Side-chain replacements in a minibinder against plasmid maintenance system killer protein

Our target was the bacterial plasmid maintenance system killer protein, with this sequence: MILSFKDKETESFYHSGKSKVFPQEIQKRALLKLDALSYATNTKDLKAPPSNHLEKLSGNLQGFYNILINAKYRIIFKFDTNAYEVSILDYH

The starting minibinder had this sequence: MRFYRRVLKFAKELDEETGGKYDEEYFRKAAREAKSPGMKFYLGAFADYVRLKKNDPEKLEYYLQ

Modelled complex:
């Protein structure tokens, strides 16, 4: 399960399945990956599929992990038995 | 199922992007090691894509429609 979201836009998107903020073209894949994140009980569960590019972040986001949605968007989160502080972030 | 078909479509994209690098056993192993039923089902669908592509491509095409 996802215990918490870092921002209201990501939280509203996951619960409703729609967003006016995130590009339409990423929304189905993003929901699929949020569901996978909700199922995970260990970060190693998220190493597959390998396109996730599971990585631990540094700097301003030290303590977060990320998995890719596409070249421009990713899901960042903290993890302790379950994911928390979950957010969809434009990587640039 | 709607979720299952979505995962199969994503598995197709991954397979194309990686040139078929990850075989059925890769995903079956990941699914066995996962604890939650949801994660097992999710990763198992990636394994099913690889198996169907090899062994029953007509059934795979039906799912991907």
């Amino acid at each position: 399960m996802i215990l918490s979201f870092k921002d209201k836009e990501t939280e509203s998107f996951y619960h409703s399945g729609k967003s006016k903020v995130f590009p339409q073209e990423i929304q189905k894949r993003a929901l699929l990956k949020l569901d996978a994140l909700s199922y995970a009980t260990n970060t190693k569960d998220l190493k597959a599929p390998p396109s996730n590019h599971l990585e631990k972040l540094s700097g301003n986001l030290q303590g977060f992990y990320n998995i890719l949605i596409n070249a421009k968007y990713r899901i960042i989160f903290k993890f302790d038995t379950n994911a928390y502080e979950v957010s969809i972030l434009d990587y640039h | 199922m709607r979720f299952y078909r979505r995962v199969l479509k994503f598995a197709k994209e991954l397979d194309e992007e990686t040139g078929g690098k990850y075989d059925e056993e890769y995903f079956r192993k990941a699914a066995r090691e996962a604890k939650s039923p949801g994660m097992k089902f999710y990763l198992g669908a990636f394994a099913d894509y690889v198996r169907l592509k090899k062994n029953d491509p007509e059934k795979l095409e039906y799912y991907l429609q």

Every structure and binding outcome that follows was computed, and none was measured.

We begin with F10M+F46L, a mutant predicted to bind more weakly than the starting design. The binder's Phe10, in helix 1, had rested against target Arg29, Leu32, Lys33 and Pro49, and Phe46 had reached the same proline from helix 3. With both rings gone, the binder could not be placed reliably. Aromatic rings stack well on proline, so lost stacking was a plausible cause, though neither replacement could be blamed alone.

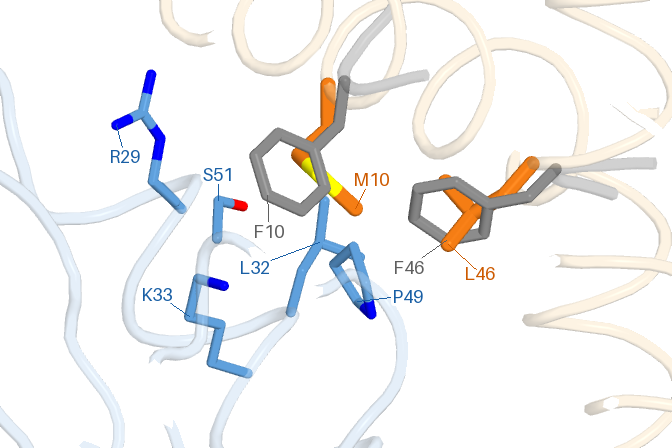
F10M+F46L is shown with old side chains in gray, new ones in orange, and target Arg29, Leu32, Lys33, Pro49 and Ser51 in blue. Here and below, any dashes link polar atoms that lie close in one sampled model; the description keeps to bonds found in a majority of the models.

When Y26M+S36L was introduced into the starting design, predicted binding declined. Tyr26, in the binder's helix 2, had covered target Ala48 and Pro50, while the binder's loop residue Ser36 had hydrogen-bonded to the backbone of target Tyr39. The mutant's position on the target was uncertain. Methionine has no flat ring and leucine no hydroxyl, so either loss could have mattered.

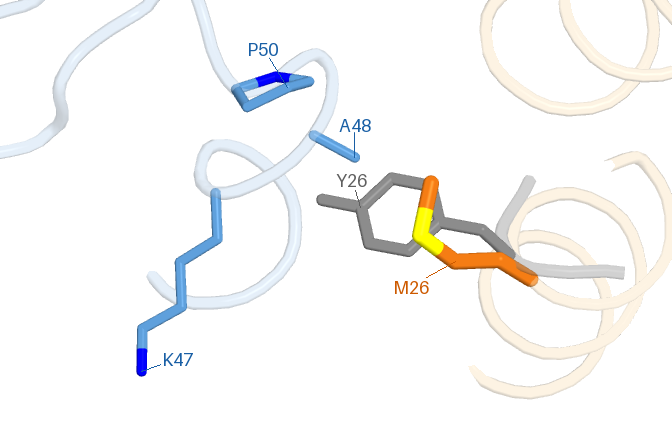
Y26M is overlaid on the earlier design's pose, beside target Lys47, Ala48 and Pro50.

Modelled engagement of the target waned with K35E+S36N, leaving the start as the running best. In that same binder loop, Lys35 had only grazed target Thr41, and Ser36 had made the backbone hydrogen bond. No dependable complex emerged to separate the effect of the reversed charge from that of the longer polar side chain.

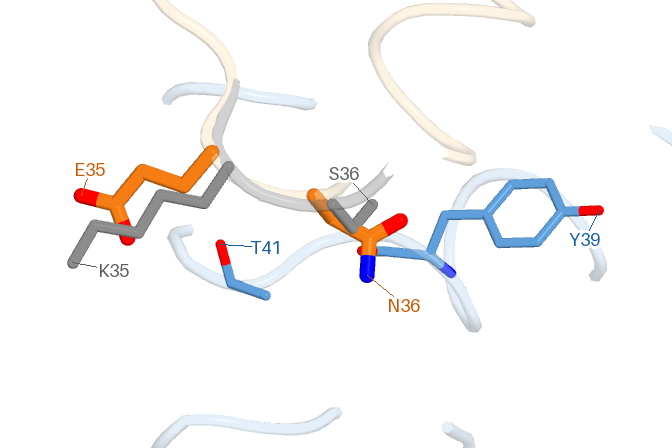
K35E+S36N appears with target Tyr39 and Thr41.

Next came F10M alone, predicted to bind far more strongly, and it became the running best. Met10 kept target Arg29 and Leu32 but gave up Lys33 and Pro49. The binder's Arg6 now touched target Leu32 and Lys28, despite the lysine's like charge, while binder Tyr42 left Leu32. Flexible methionine may have fitted this target helix better than a rigid ring. In hindsight, the first mutant's decline pointed to F46L.

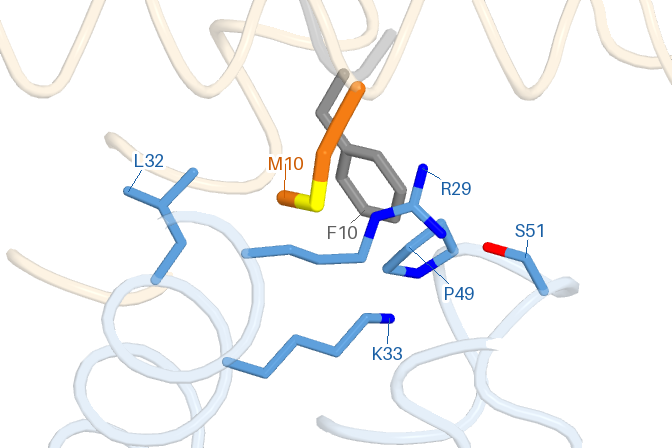
F10M is shown among target Arg29, Leu32, Lys33, Pro49 and Ser51.

When Y26F went into this running best, computed binding fell sharply. The binder's Tyr26 had lain against target Ala48 and Pro50, and although phenylalanine kept the ring, the mutant found no well-defined placement. Only the hydroxyl had gone, which suggested that it mattered, but the contacts did not reveal why.

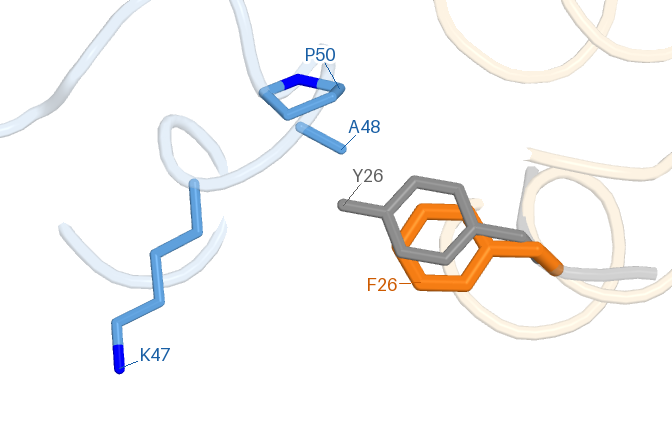
Y26F is superimposed on the earlier design's pose, near target Lys47, Ala48 and Pro50.

Predicted engagement by the F3A+L43F mutant dropped steeply. The binder's Phe3, early in helix 1, had met target Leu32 and Asp35, and Leu43 in helix 3 had met target Ala48. The new complex was too uncertain to read. Alanine may have left a gap, or phenylalanine may have crowded a spot that suited leucine.

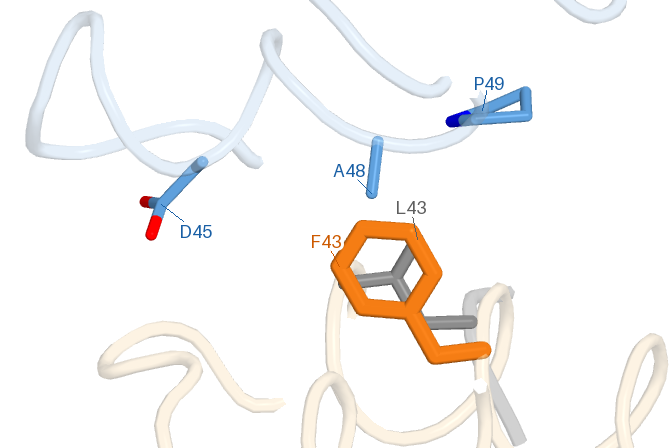
L43F appears beside target Asp45, Ala48 and Pro49.

The F3N+G38V mutant was expected to bind far more weakly than the running best. A small polar amide replaced the ring against target Leu32 and Asp35. In the binder's helix 3, Gly38, which had just brushed target Tyr39, acquired a branched side chain. No trustworthy arrangement resulted, and both lost hydrophobic contact and added bulk were possible reasons.

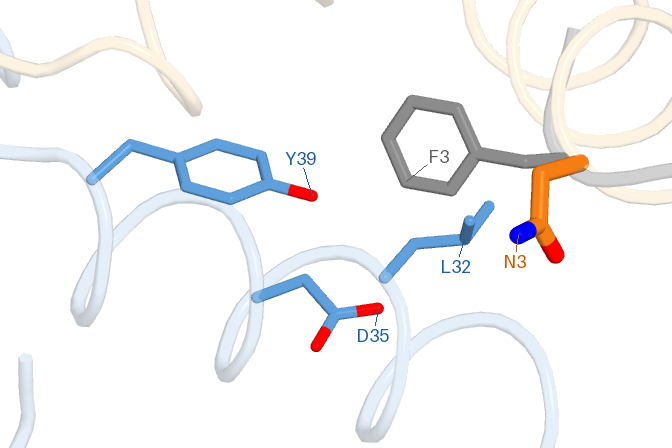
F3N is laid over the earlier design's pose, with target Leu32, Asp35 and Tyr39.

When G38N was introduced by itself, predicted binding declined greatly. The binder's glycine had made only glancing contact with target Tyr39, yet with asparagine there the binder had no settled position. A residue with so little contact can still matter, perhaps here because its smallness let helix 3 approach the target.

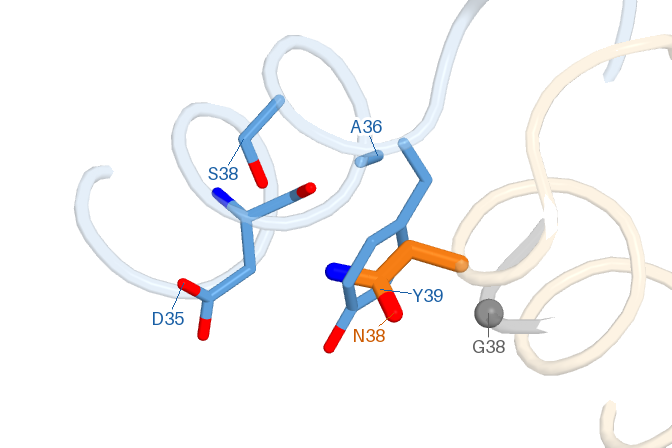
G38N is overlaid on the earlier design's pose, facing target Asp35, Ala36, Ser38 and Tyr39.

Computed engagement waned severely with R2K+L43W. Arg2, in the binder's helix 1, had no lasting target partner, whereas Leu43 had sat against target Ala48. The mutant could not be positioned with confidence. Both mutants with an aromatic ring at binder position 43 had now fared badly, suggesting limited room, although each carried another replacement.

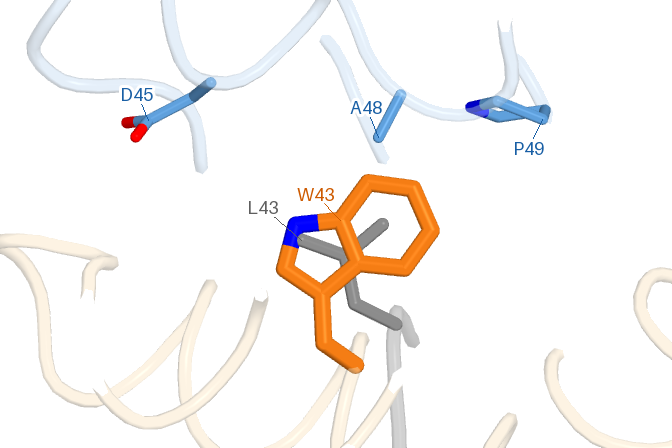
L43W is shown with target Asp45, Ala48 and Pro49.

With G38K+M39T, the binder was predicted to bind far more weakly than the running best. Its Met39 had stretched from helix 3 across target Ala36, Tyr39, Ala40 and Asp45, and no reliable contacts could be assigned afterward. Short, branched threonine probably could not span that surface, but lysine in place of the neighbouring glycine could also have been responsible.

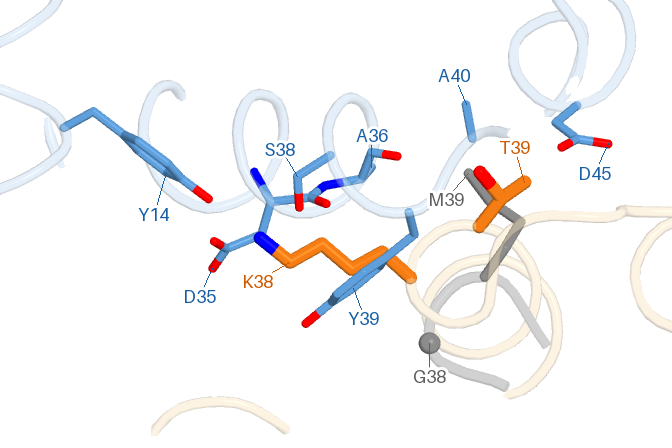
G38K+M39T is superimposed on the earlier design's pose, with target residues including Ala36, Tyr39, Ala40 and Asp45.

When F3I+F41I was introduced, modelled binding held about steady, and the mutant was not carried forward. The binder's Ile3 kept target Asp35 and exchanged Leu32 for Tyr39, while position 41 in helix 3 had no consistent target contact before or after. Binder Val7 lost target Leu32, and binder Tyr42 lost target Pro49. Apparently position 3 could manage without a ring, at least in this pairing.

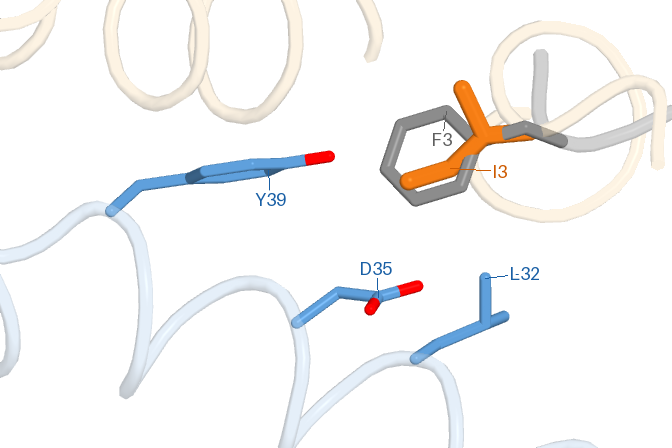
F3I appears against target Leu32, Asp35 and Tyr39.

Engagement by the E13Y mutant was predicted to weaken drastically. Glu13, in the binder's helix 1, had formed a salt bridge with target Arg29, and with tyrosine there the complex became ill-defined. A bulky neutral ring cannot supply that charge pairing, so this single replacement argued for keeping an acid opposite the arginine.

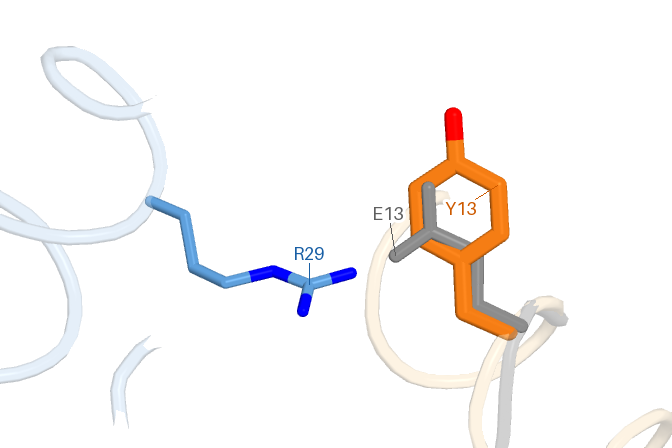
E13Y is laid over the earlier design's pose, next to target Arg29.

Then came F3M+F27Y, computed to bind far more weakly than the running best. The binder's Phe3 had leaned on target Leu32 and Asp35, and Phe27 in helix 2 on target Pro49. Without a convincing placement for the mutant, the contacts could not say whether the flexible methionine, the added hydroxyl or their combination was the trouble.

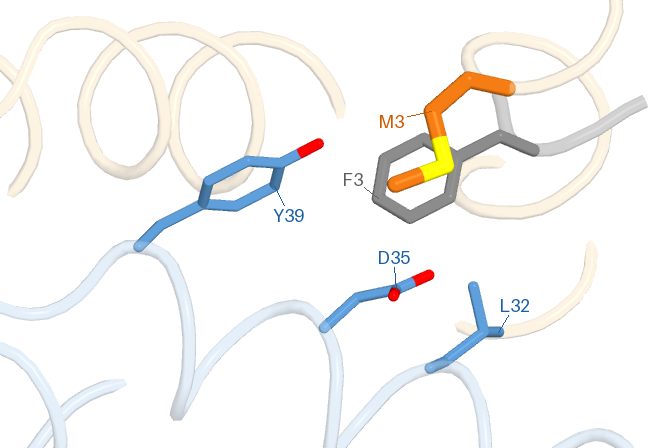
F3M is shown beside target Leu32, Asp35 and Tyr39.

When E16K+F27Y was introduced, predicted binding improved greatly, and both replacements joined Met10 in the running best. Position 16, in the binder's helix 1, made no persistent target contact as either residue, but Tyr27 now reached target Pro50 as well as Pro49. Binder Leu14 gained target Pro49 and Ser51, and binder Glu17 formed a salt bridge with target Arg29. The binder's Arg6 left the like-charged target Lys28, and its Val7 lost target Leu32.

Fuller coverage of the prolines was a reasonable explanation, though Lys16 might have helped indirectly. Since Tyr27 was accommodated here, suspicion for the previous mutant shifted toward F3M.

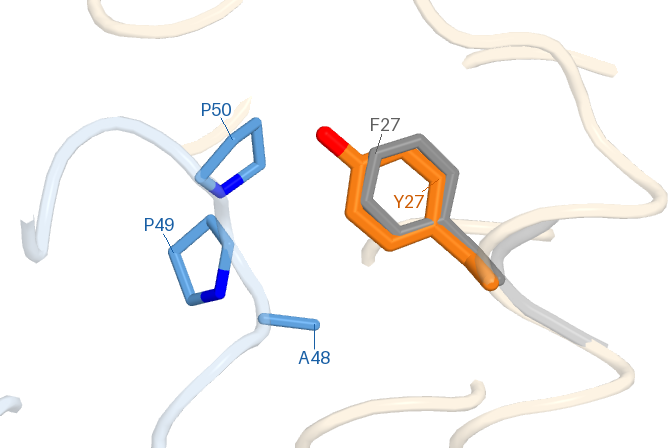
F27Y appears with target Ala48, Pro49 and Pro50.

Modelled engagement intensified with L14D+S36N, which became the running best. In the binder's helix 1, Leu14 had touched target Pro49 and Ser51. Asp14 stayed against Ser51, hydrogen-bonded to it and formed a salt bridge with target Arg29, while binder Glu17 lost its own bridge. In the binder's loop, Asn36 rested on target Tyr39 without serine's backbone hydrogen bond, and binder Arg6 again approached target Lys28. The aspartate's polar partnerships offered a likely reason for the gain, but neither replacement was tested alone.

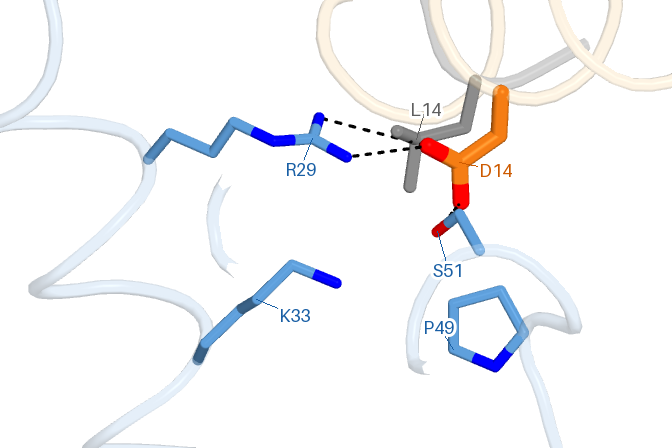
L14D is shown among target Arg29, Lys33, Pro49 and Ser51.

The D14L+M39G mutant was predicted to bind far more weakly than that running best. It removed the binder's carboxylate facing target Arg29 and Ser51, along with the methionine lying across target Ala36, Tyr39, Ala40 and Asp45, and no clear bound arrangement remained. Earlier designs had accommodated Leu14, so M39G was the stronger suspect: glycine would leave that surface bare and might loosen helix 3.

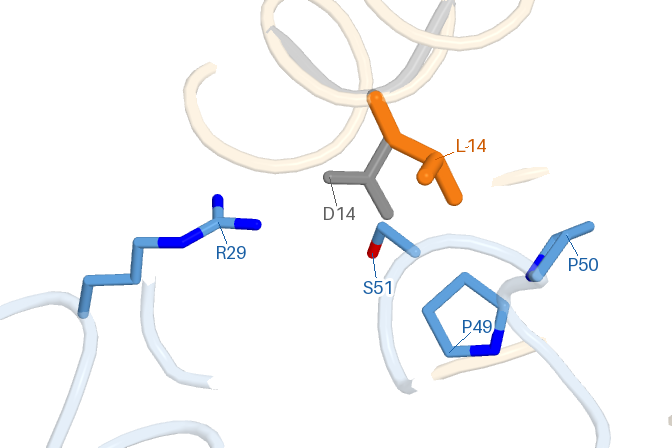
D14L is overlaid on the earlier design's pose, near target Arg29, Pro49, Pro50 and Ser51.

When R2K+K35E was introduced, computed binding was essentially unchanged, and the running best stayed as it was. Binder position 2 still had no regular partner, and Glu35 skimmed target Thr41 just as lysine had. Both positions seemed peripheral, which suggested that L43W had driven the decline of R2K+L43W. The earlier decline of K35E+S36N remained unexplained, since this mutant carried both residues without apparent cost.

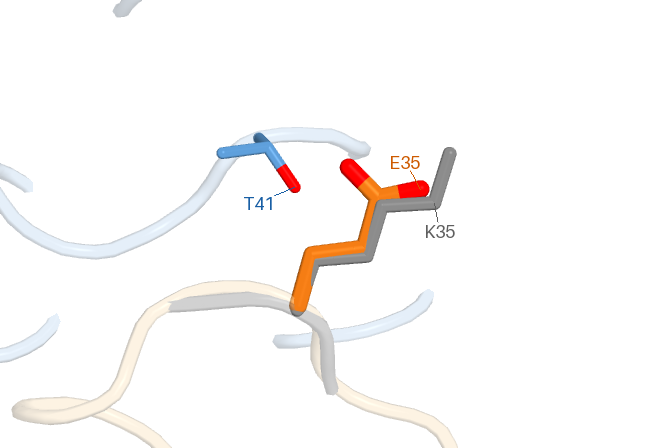
K35E appears next to target Thr41.

The best design overall thus carried F10M+L14D+E16K+F27Y+S36N. It was predicted to bind far more strongly than the start, with a confidently modelled interface, and had this sequence: MRFYRRVLKMAKEDDKETGGKYDEEYYRKAAREAKNPGMKFYLGAFADYVRLKKNDPEKLEYYLQ

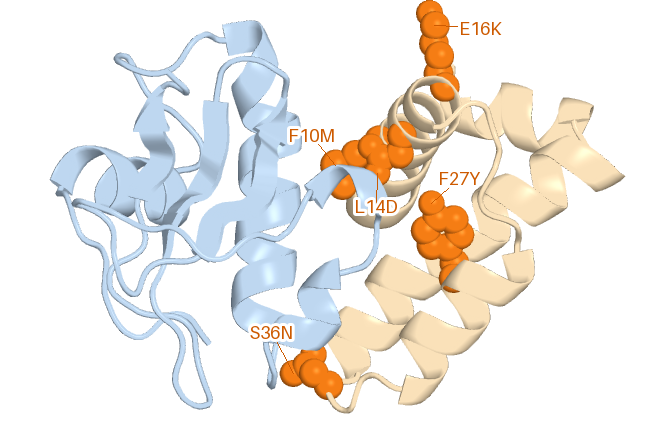
The whole final complex is shown with the target in pale blue, the binder in pale orange, and side chains that differ from the start as orange spheres.

So what did this target want from a binder? Around target Arg29 and Ser51, the predictions favored acidic side chains, with binder Glu13 and Asp14 both pairing with the arginine and Asp14 also hydrogen-bonding to the serine. Against target Leu32 they favored hydrophobic ones: methionine over phenylalanine at binder position 10, supported by Phe3, where isoleucine was tolerated in one pairing.

Along the target loop from Ala48 to Pro50, the predictions favored an aromatic surface made of binder Tyr22, Tyr26, Tyr27 and Phe46, with Leu43 alongside, although Tyr22 was never varied. Near target Ala36 and Tyr39, they favored the binder's long Met39 beside the tiny Gly38, with a small polar residue at position 36. Binder positions 2, 35 and 41 appeared more forgiving.

The clearest things to avoid in the binder, each seen in a single replacement, were removing the Tyr26 hydroxyl, trading Glu13 for tyrosine and putting asparagine in place of Gly38. Less directly, through paired replacements, the predictions also disfavored shortening Met39, enlarging Leu43 to an aromatic residue, losing the ring of Phe46, and placing alanine, asparagine or methionine at position 3.